A binder for this BLUF domain-containing protein, from an unclassified Brevundimonas, faces a chemically mixed site. Oily side chains, exposed loop backbone and a few charges lie close together, and one small helical protein has to accommodate them all.

Target sequence: MYRLIYVSDARGAAGANLFVLADILGASERNNRRDRLSGVLVQHDGRFLQQLEGARVDLDRLMGRLRVDPRHGDIRVLHDAPIAARTMHWPMAHPPLTPALKAFMIAPDPAIGAARVPEMLREAAAALPAAA

Starting minibinder: MSKKEKIVLILMKIAYKIFLFFRNLAKYYYKKDRDIAFYYYNRGVLFFFDFARLLYLKFKDEEEVYKLLEDFFKKYYKKIQ

In silico complex, binder last:
């Protein structure tokens, strides 16, 4: 079981075009369900941030598709390492943005990404900002 | 406003009301079980995005309808975030 974390650019109008984001979320949910991957995706400041959990072969296959996807550019892997057990159970999750996520995504720091990204995504899921 | 534009507006409002149903379930569970709360919230978000995507696919070739869809999707997504 592995955890992979990457940031990428939202190419062209993808960062401002919510229909492209909607297509990515739908396709990823279907593909990850098929491949028994768990995923969390957020978008901010013209970038995607994603955390993935699953088997090595399935993550490698996913990354191969991603690198040829015109909706993603400048993919930078922040973390790719074994984990003892799966910590996420949704094929795809799109939590609300928190101030911590926004700040990280404006200037992604690889030195802290592996330690901080799982925590920031868990905190975002716990925040539930749609209460307004 | 054309009949198609009025229909799209009504459908987007219905989709948002369905998201609000899921959000209210999430609010109910928030202090009981945060994982269940997020499950319902996330189901609502993914439903809303998929619904908007399907409307886009149906009306992408009709510029006035497409721009109305885009405006309302942006508006409602801001409320969801």
């Amino acid at each position: 079981m592995y955890r992979l974390i990457y940031v990428s650019d939202a190419r062209g109008a993808a960062g401002a075009n919510l229909f492209v984001l909607a297509d990515i979320l739908g396709a990823s949910e279907r593909n990850n369900r098929r491949d028994r991957l768990s995923g969390v995706l957020v978008q901010h400041d013209g970038r995607f941030l994603q955390q993935l959990e699953g088997a090595r072969v399935d993550l490698d296959r996913l990354m191969g598709r991603l690198r040829v996807d015109p909706r993603h550019g400048d993919i930078r892997v922040l973390h790719d390492a074994p984990i003892a057990a799966r910590t996420m159970h949704w094929p795809m999750a799109h939590p609300p943005l928190t101030p911590a996520l926004k700040a990280f995504m404006i200037a992604p720091d690889p030195a802290i990404g592996a330690a901080r990204v799982p925590e920031m995504l868990r905190e975002a899921a716990a925040a539930l900002p749609a209460a307004a | 406003m054309s009949k198609k534009e009025k229909i799209v507006l009504i459908l987007m409002k219905i989709a948002y009301k369905i998201f609000l149903f899921f959000r209210n379930l999430a609010k109910y569970y928030y202090k009981k079980d945060r994982d269940i709360a997020f499950y319902y919230y996330n189901r609502g978000v993914l439903f809303f995005f998929d619904f908007a995507r399907l409307l886009y696919l149906k009306f992408k070739d009709e510029e006035e309808v497409y721009k109305l869809l885009e405006d309302f999707f942006k508006k409602y997504y801001k409320k969801i975030q």

All structures and outcomes here are computed, with binding judged from models of the complex rather than measured.

Binder helix 2 carries most of the starting contacts, while helix 3 lies against target L18 and F19. Each mutant is made from the running best, initially the starting design. Residues belong to the binder unless labelled as the target's.

## Mutant 1

How does A37Y/F38M, in helix 2, fare?

Prediction: It scores below the running best. Y37 gains a hydrogen bond to the backbone of target A127. M38 retains target W90 and A125 but loses target A93 and P95, suggesting that a flexible chain covers this patch less well than a flat ring.

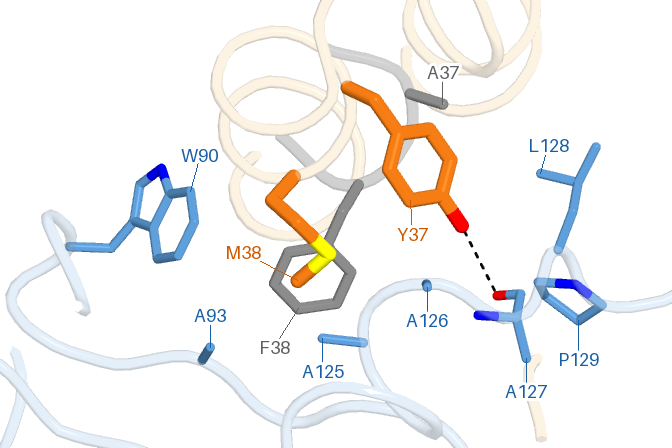
A37Y/F38M near target W90, A125 and A127, with old side chains gray, new ones orange and target residues blue. Here and below, any dashes link polar atoms that lie close in one sampled model; only those that persist from model to model count as bonds in the text.

## Mutant 2

What follows from A26S/E70P/K74L/Q81D?

Prediction: The mutant scores far below the running best. Positions 70 and 74 release target F19 and L18, and the terminal residue loses target P96 and its hydrogen bond to target L97. S26 only grazes the target. Proline may also distort helix 3.

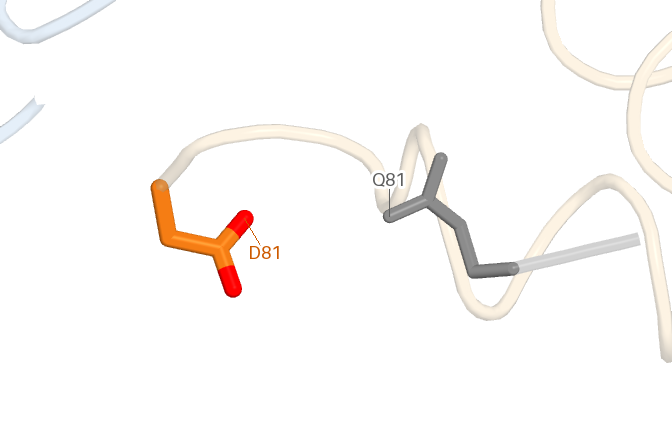
Q81D, with the old binder overlaid on the new pose and no target residue near enough to draw.

## Mutant 3

Where does K27L/F49M rank?

Prediction: It scores above the running best and replaces it. L27, in helix 1, brushes target L128. M49, in helix 2, keeps target L21, A22 and L25 but gives up target H94. L46 now reaches target L25 too, so flexible methionine may let its neighbors settle, although neither edit is tested alone.

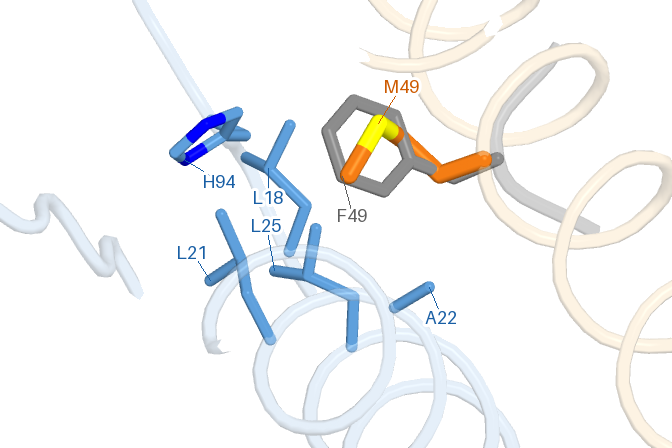
F49M beside target L21, A22, L25 and H94.

## Mutant 4

What happens with L27M/D35Y/F38W/N42V?

Prediction: This scores far below the running best, with no reliable binding arrangement. Valine cannot reproduce the side-chain hydrogen bonds of N42 to the backbone of target M92 and H94, and tryptophan may crowd the F38 site. Both explanations are inferences.

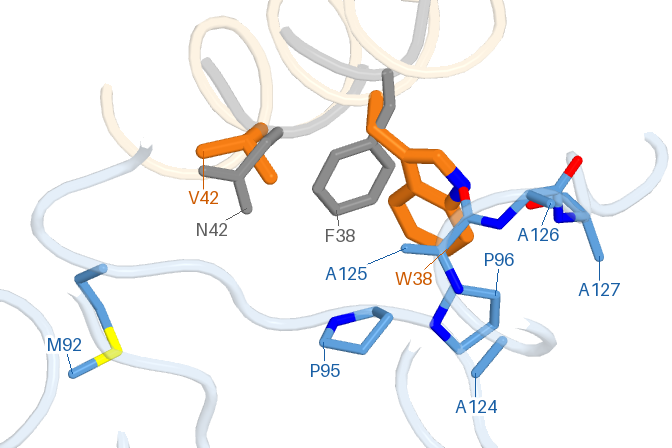
F38W/N42V overlaid on the earlier pose, near target M92, P95 and A125.

## Mutant 5

How does helix 2 respond to F38W/M49W?

Prediction: The pair scores far below the running best, and its placement is uncertain. F38 sits against target W90, A93, P95 and A125, and M49 against target L21, A22 and L25. Tryptophan may be too bulky for either patch.

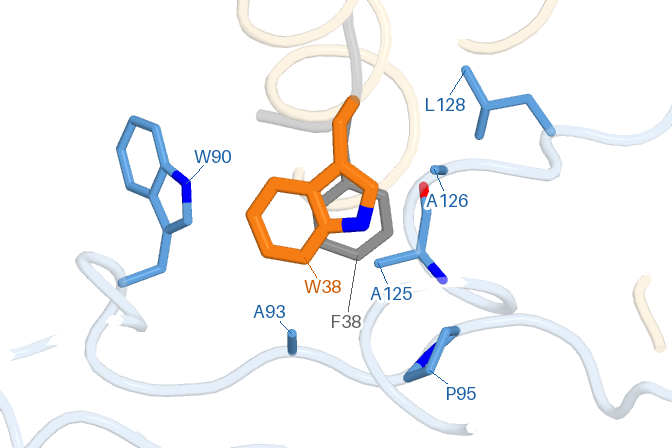
F38W beside target W90, A93, P95 and A125.

## Mutant 6

What does Y41F/I80T do?

Prediction: It scores about level with the running best, which stays. F41 keeps target P96 and L128 while losing target P129, so the ring seems more important than the hydroxyl. Position 80 only skims the target before and after.

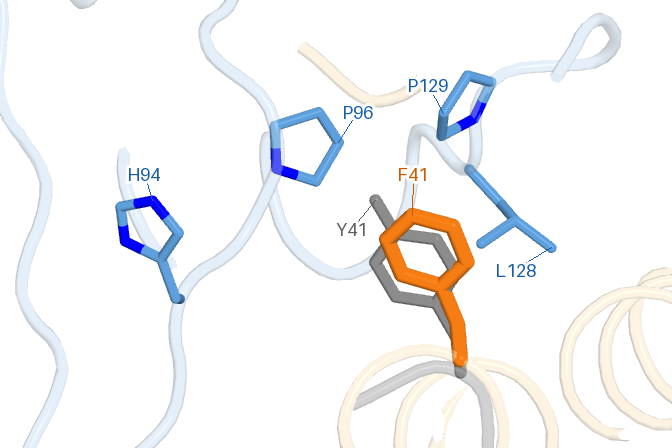
Y41F near target P96, L128 and P129.

## Mutant 7

How does R34G/E70M compare?

Prediction: It roughly ties with the running best and is not kept. G34 gives up a faint contact with target A126, while position 70 moves from target F19 to G15. Neither original side chain appears essential.

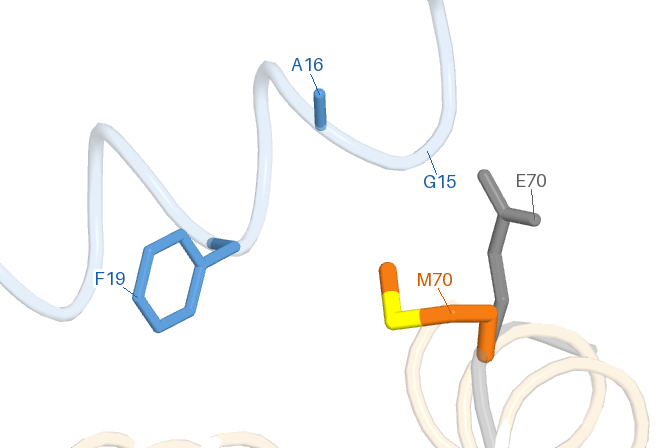
E70M near target G15, A16 and F19.

## Mutant 8

What comes of F38L/Y56W?

Prediction: These edits score far below the running best, leaving the docking unresolved. Leucine stays oily but lacks the flat face that F38 presents to target W90 and P95, while tryptophan adds bulk where Y56 met target F19. Either could be responsible.

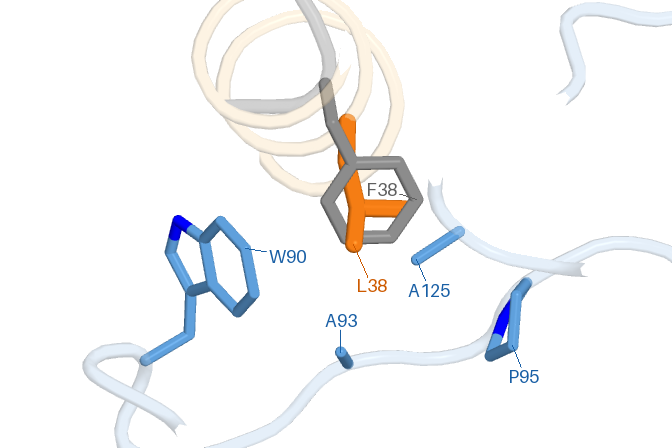
F38L overlaid on the earlier pose, beside target W90, A93, P95 and A125.

## Mutant 9

Where does R23M/R34W/Y39L/L69V land?

Prediction: It scores far below the running best. W34 gains packing against target W90, A125 and A126, plus a backbone hydrogen bond. M23 loses target A131, L39 loses a light touch on target W90, and V69 retains target F19. These contacts do not explain so large a drop.

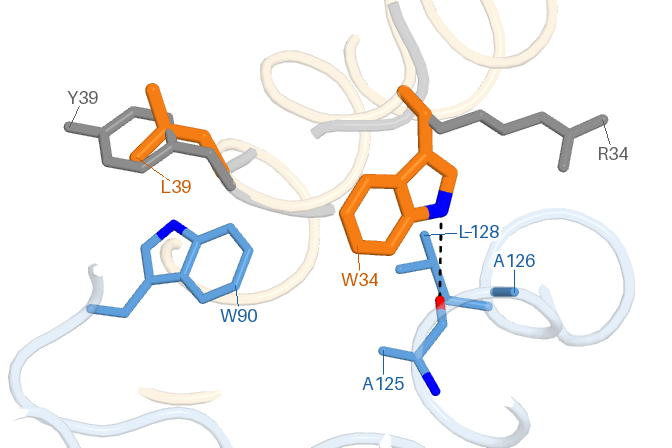
R34W/Y39L near target W90, A125 and A126.

## Mutant 10

What is the effect of F38Q/L46Y?

Prediction: The result scores far below the running best. Polar Q38 hydrogen-bonds to the backbone of target A125 but loses target A93 and P95. Y46 bonds to the backbone of target M92, while N42 loses both its backbone bonds. The new bonds apparently cannot replace the original arrangement.

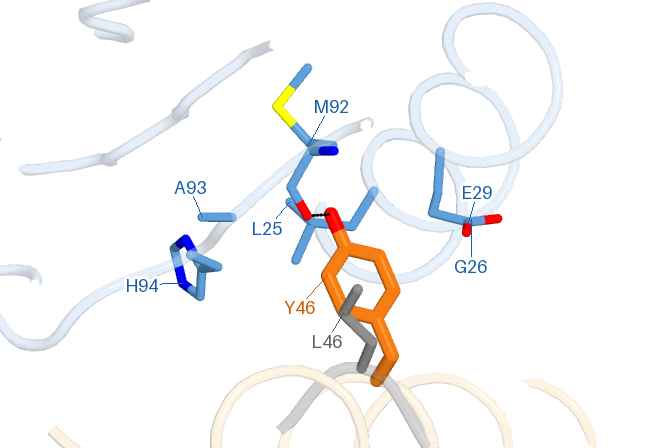
L46Y near target L25, E29 and M92.

## Mutant 11

How does N42T/L46T/M49T/Y56M perform?

Prediction: It scores far below the running best and binds in a different modelled pose. T42 turns from the target's loop backbone to target E29 and R33. T46 loses steady contact, T49 meets target A22 and G26, and M56 keeps target F19. Short, polar threonines probably fill this oily surface poorly.

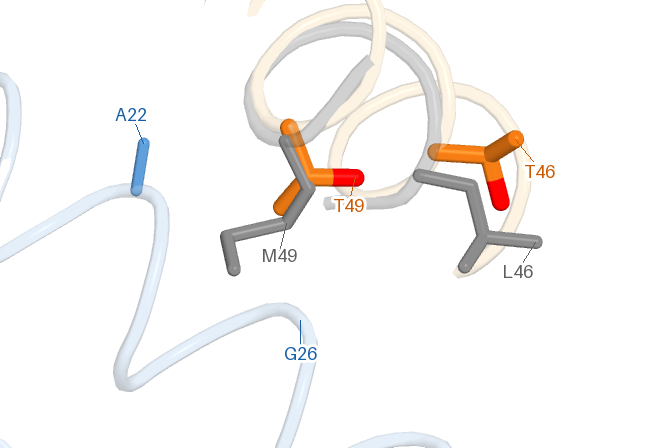
L46T/M49T near target A22 and G26, with the old binder overlaid on the new pose.

## Mutant 12

What about D35M/Y41K/V45R/E70Y?

Prediction: With these edits the binder scores far below the running best and finds no dependable pose. Y41 had covered target P96, L128 and P129, and V45 had rested on target H94. Burying positive charges there is a plausible cost, though no edit is isolated.

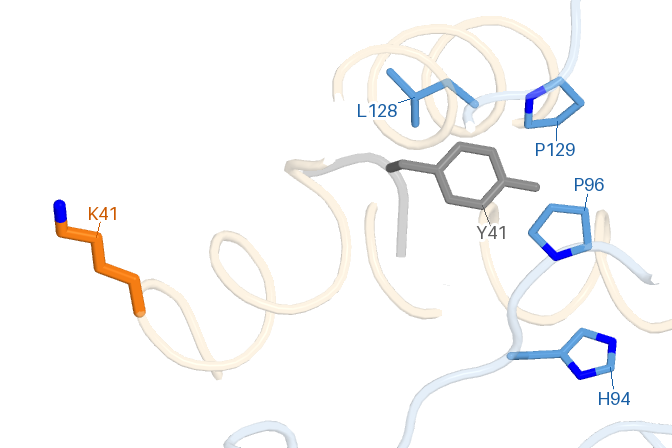
Y41K overlaid on the earlier pose, near target P96, L128 and P129.

## Mutant 13

How does L20K/F38Y/K74Y/Y77I turn out?

Prediction: It scores far below the running best. K20 stays clear of the target, and Y74 keeps target L18. Y38 trades target P95 for L128. I77 only grazes target L18, losing target L21 and the hydrogen bond to target H94, which probably loosens helix 3's hold.

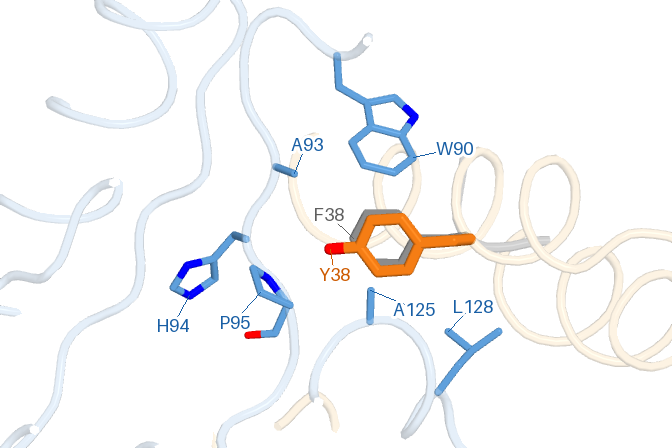
F38Y near target W90, A93, P95 and L128.

## Mutant 14

What results from Y39W/Y66F/K74L/Q81Y?

Prediction: This combination scores below the running best. The first three edits preserve their contacts. Y81 lies along target H94, P95 and P96, moving its backbone hydrogen bond from target L97 to H94. Y41 loses target P96, so the two rings may compete.

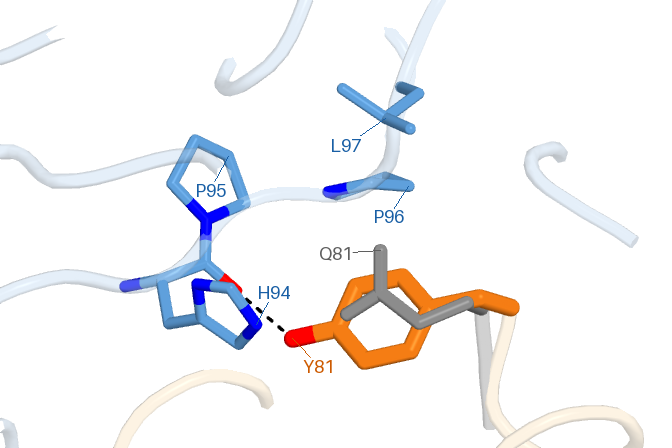
Q81Y beside target H94, P95, P96 and L97.

## Mutant 15

Where does Y77F/Q81F place?

Prediction: The pair scores below the running best. F77 retains target L18 and L21 but cannot hydrogen-bond to target H94. F81 covers target H94, P95 and P96 but loses the bond to target L97. Extra packing seemingly fails to repay those polar contacts.

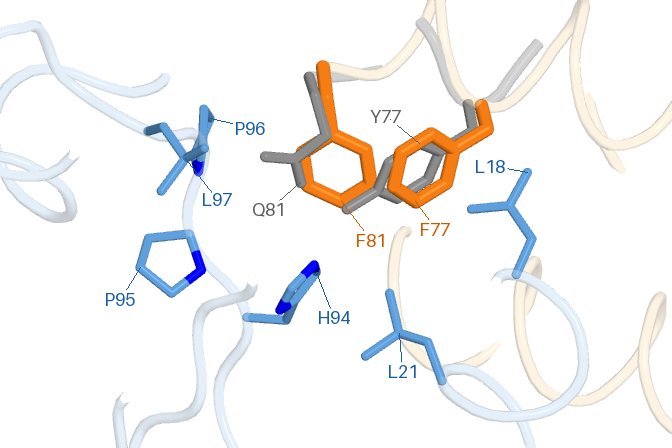
Y77F/Q81F near target L18, H94, P96 and L97.

## Mutant 16

How does L20K/L46K fare?

Prediction: It scores far below the running best, without a trustworthy pose. Position 20 had no steady target contact, and mutant 13 still docked with lysine there. Suspicion therefore falls on K46, which brings a charge to oily target L25 and M92.

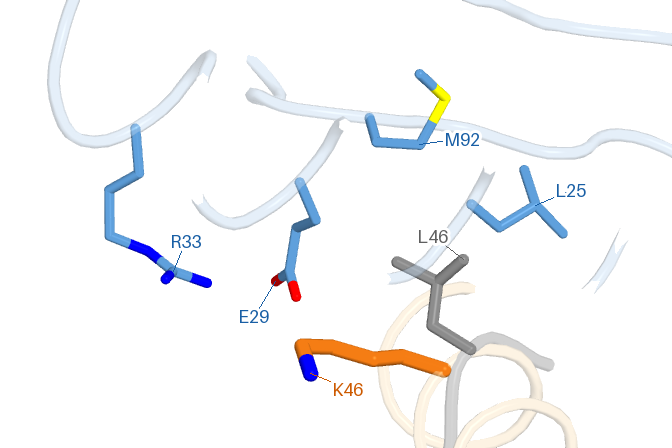
L46K overlaid on the earlier pose, near target L25, E29, R33 and M92.

## Mutant 17

What does Y30K/A52G/Y56E/I80T bring?

Prediction: It scores above the running best and takes its place. K30 keeps target L128 but loses a backbone bond to target A126. E56 still meets target F19, G52 still grazes it, and T80 has no steady contact. Elsewhere, R43 gains a salt bridge to target E29, L27 reaches target A131, and Y77 shifts packing from target L21 to H94. These indirect changes may explain the gain, but no single edit can be credited.

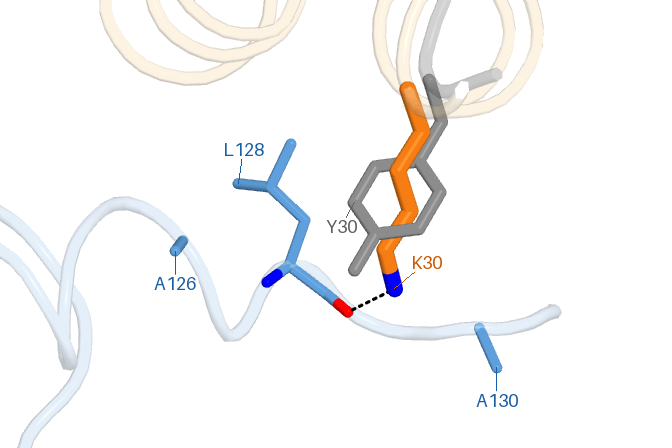
Y30K near target A126, L128 and A130.

## The resulting design

Mutant 17 is the overall best, carrying K27L/Y30K/F49M/A52G/Y56E/I80T. It scores far above the start, with a confidently predicted interface.

Final sequence: MSKKEKIVLILMKIAYKIFLFFRNLALYYKKKDRDIAFYYYNRGVLFFMDFGRLLELKFKDEEEVYKLLEDFFKKYYKKTQ

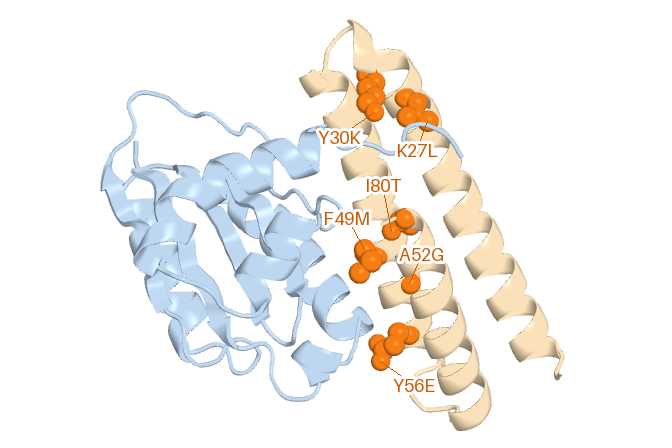
The final complex, with the target pale blue, the binder pale orange and side chains changed from the start as orange spheres.

## What this target wants

The predictions favor a mostly nonpolar helix 2 face with well-placed hydrogen bonds. They favor phenylalanine at 38 against target W90, A93, P95 and A125, an aromatic ring at 41 over target P96 and L128, and asparagine at 42 for the backbone of target M92 and H94. Moderately sized oily residues suit 45, 46 and 49.

In helix 3, the models retain Y66, L69 and F73 around target F19, and favor tyrosine at 77, which both packs and hydrogen-bonds to target H94. Positions 34, 56 and 80 appear more permissive.

Because edits came in groups, the cautions are inferences. The predictions disfavor replacing F38, adding positive charge at 41, 45 or 46, placing threonines along the central face, and trading established hydrogen bonds for extra bulk.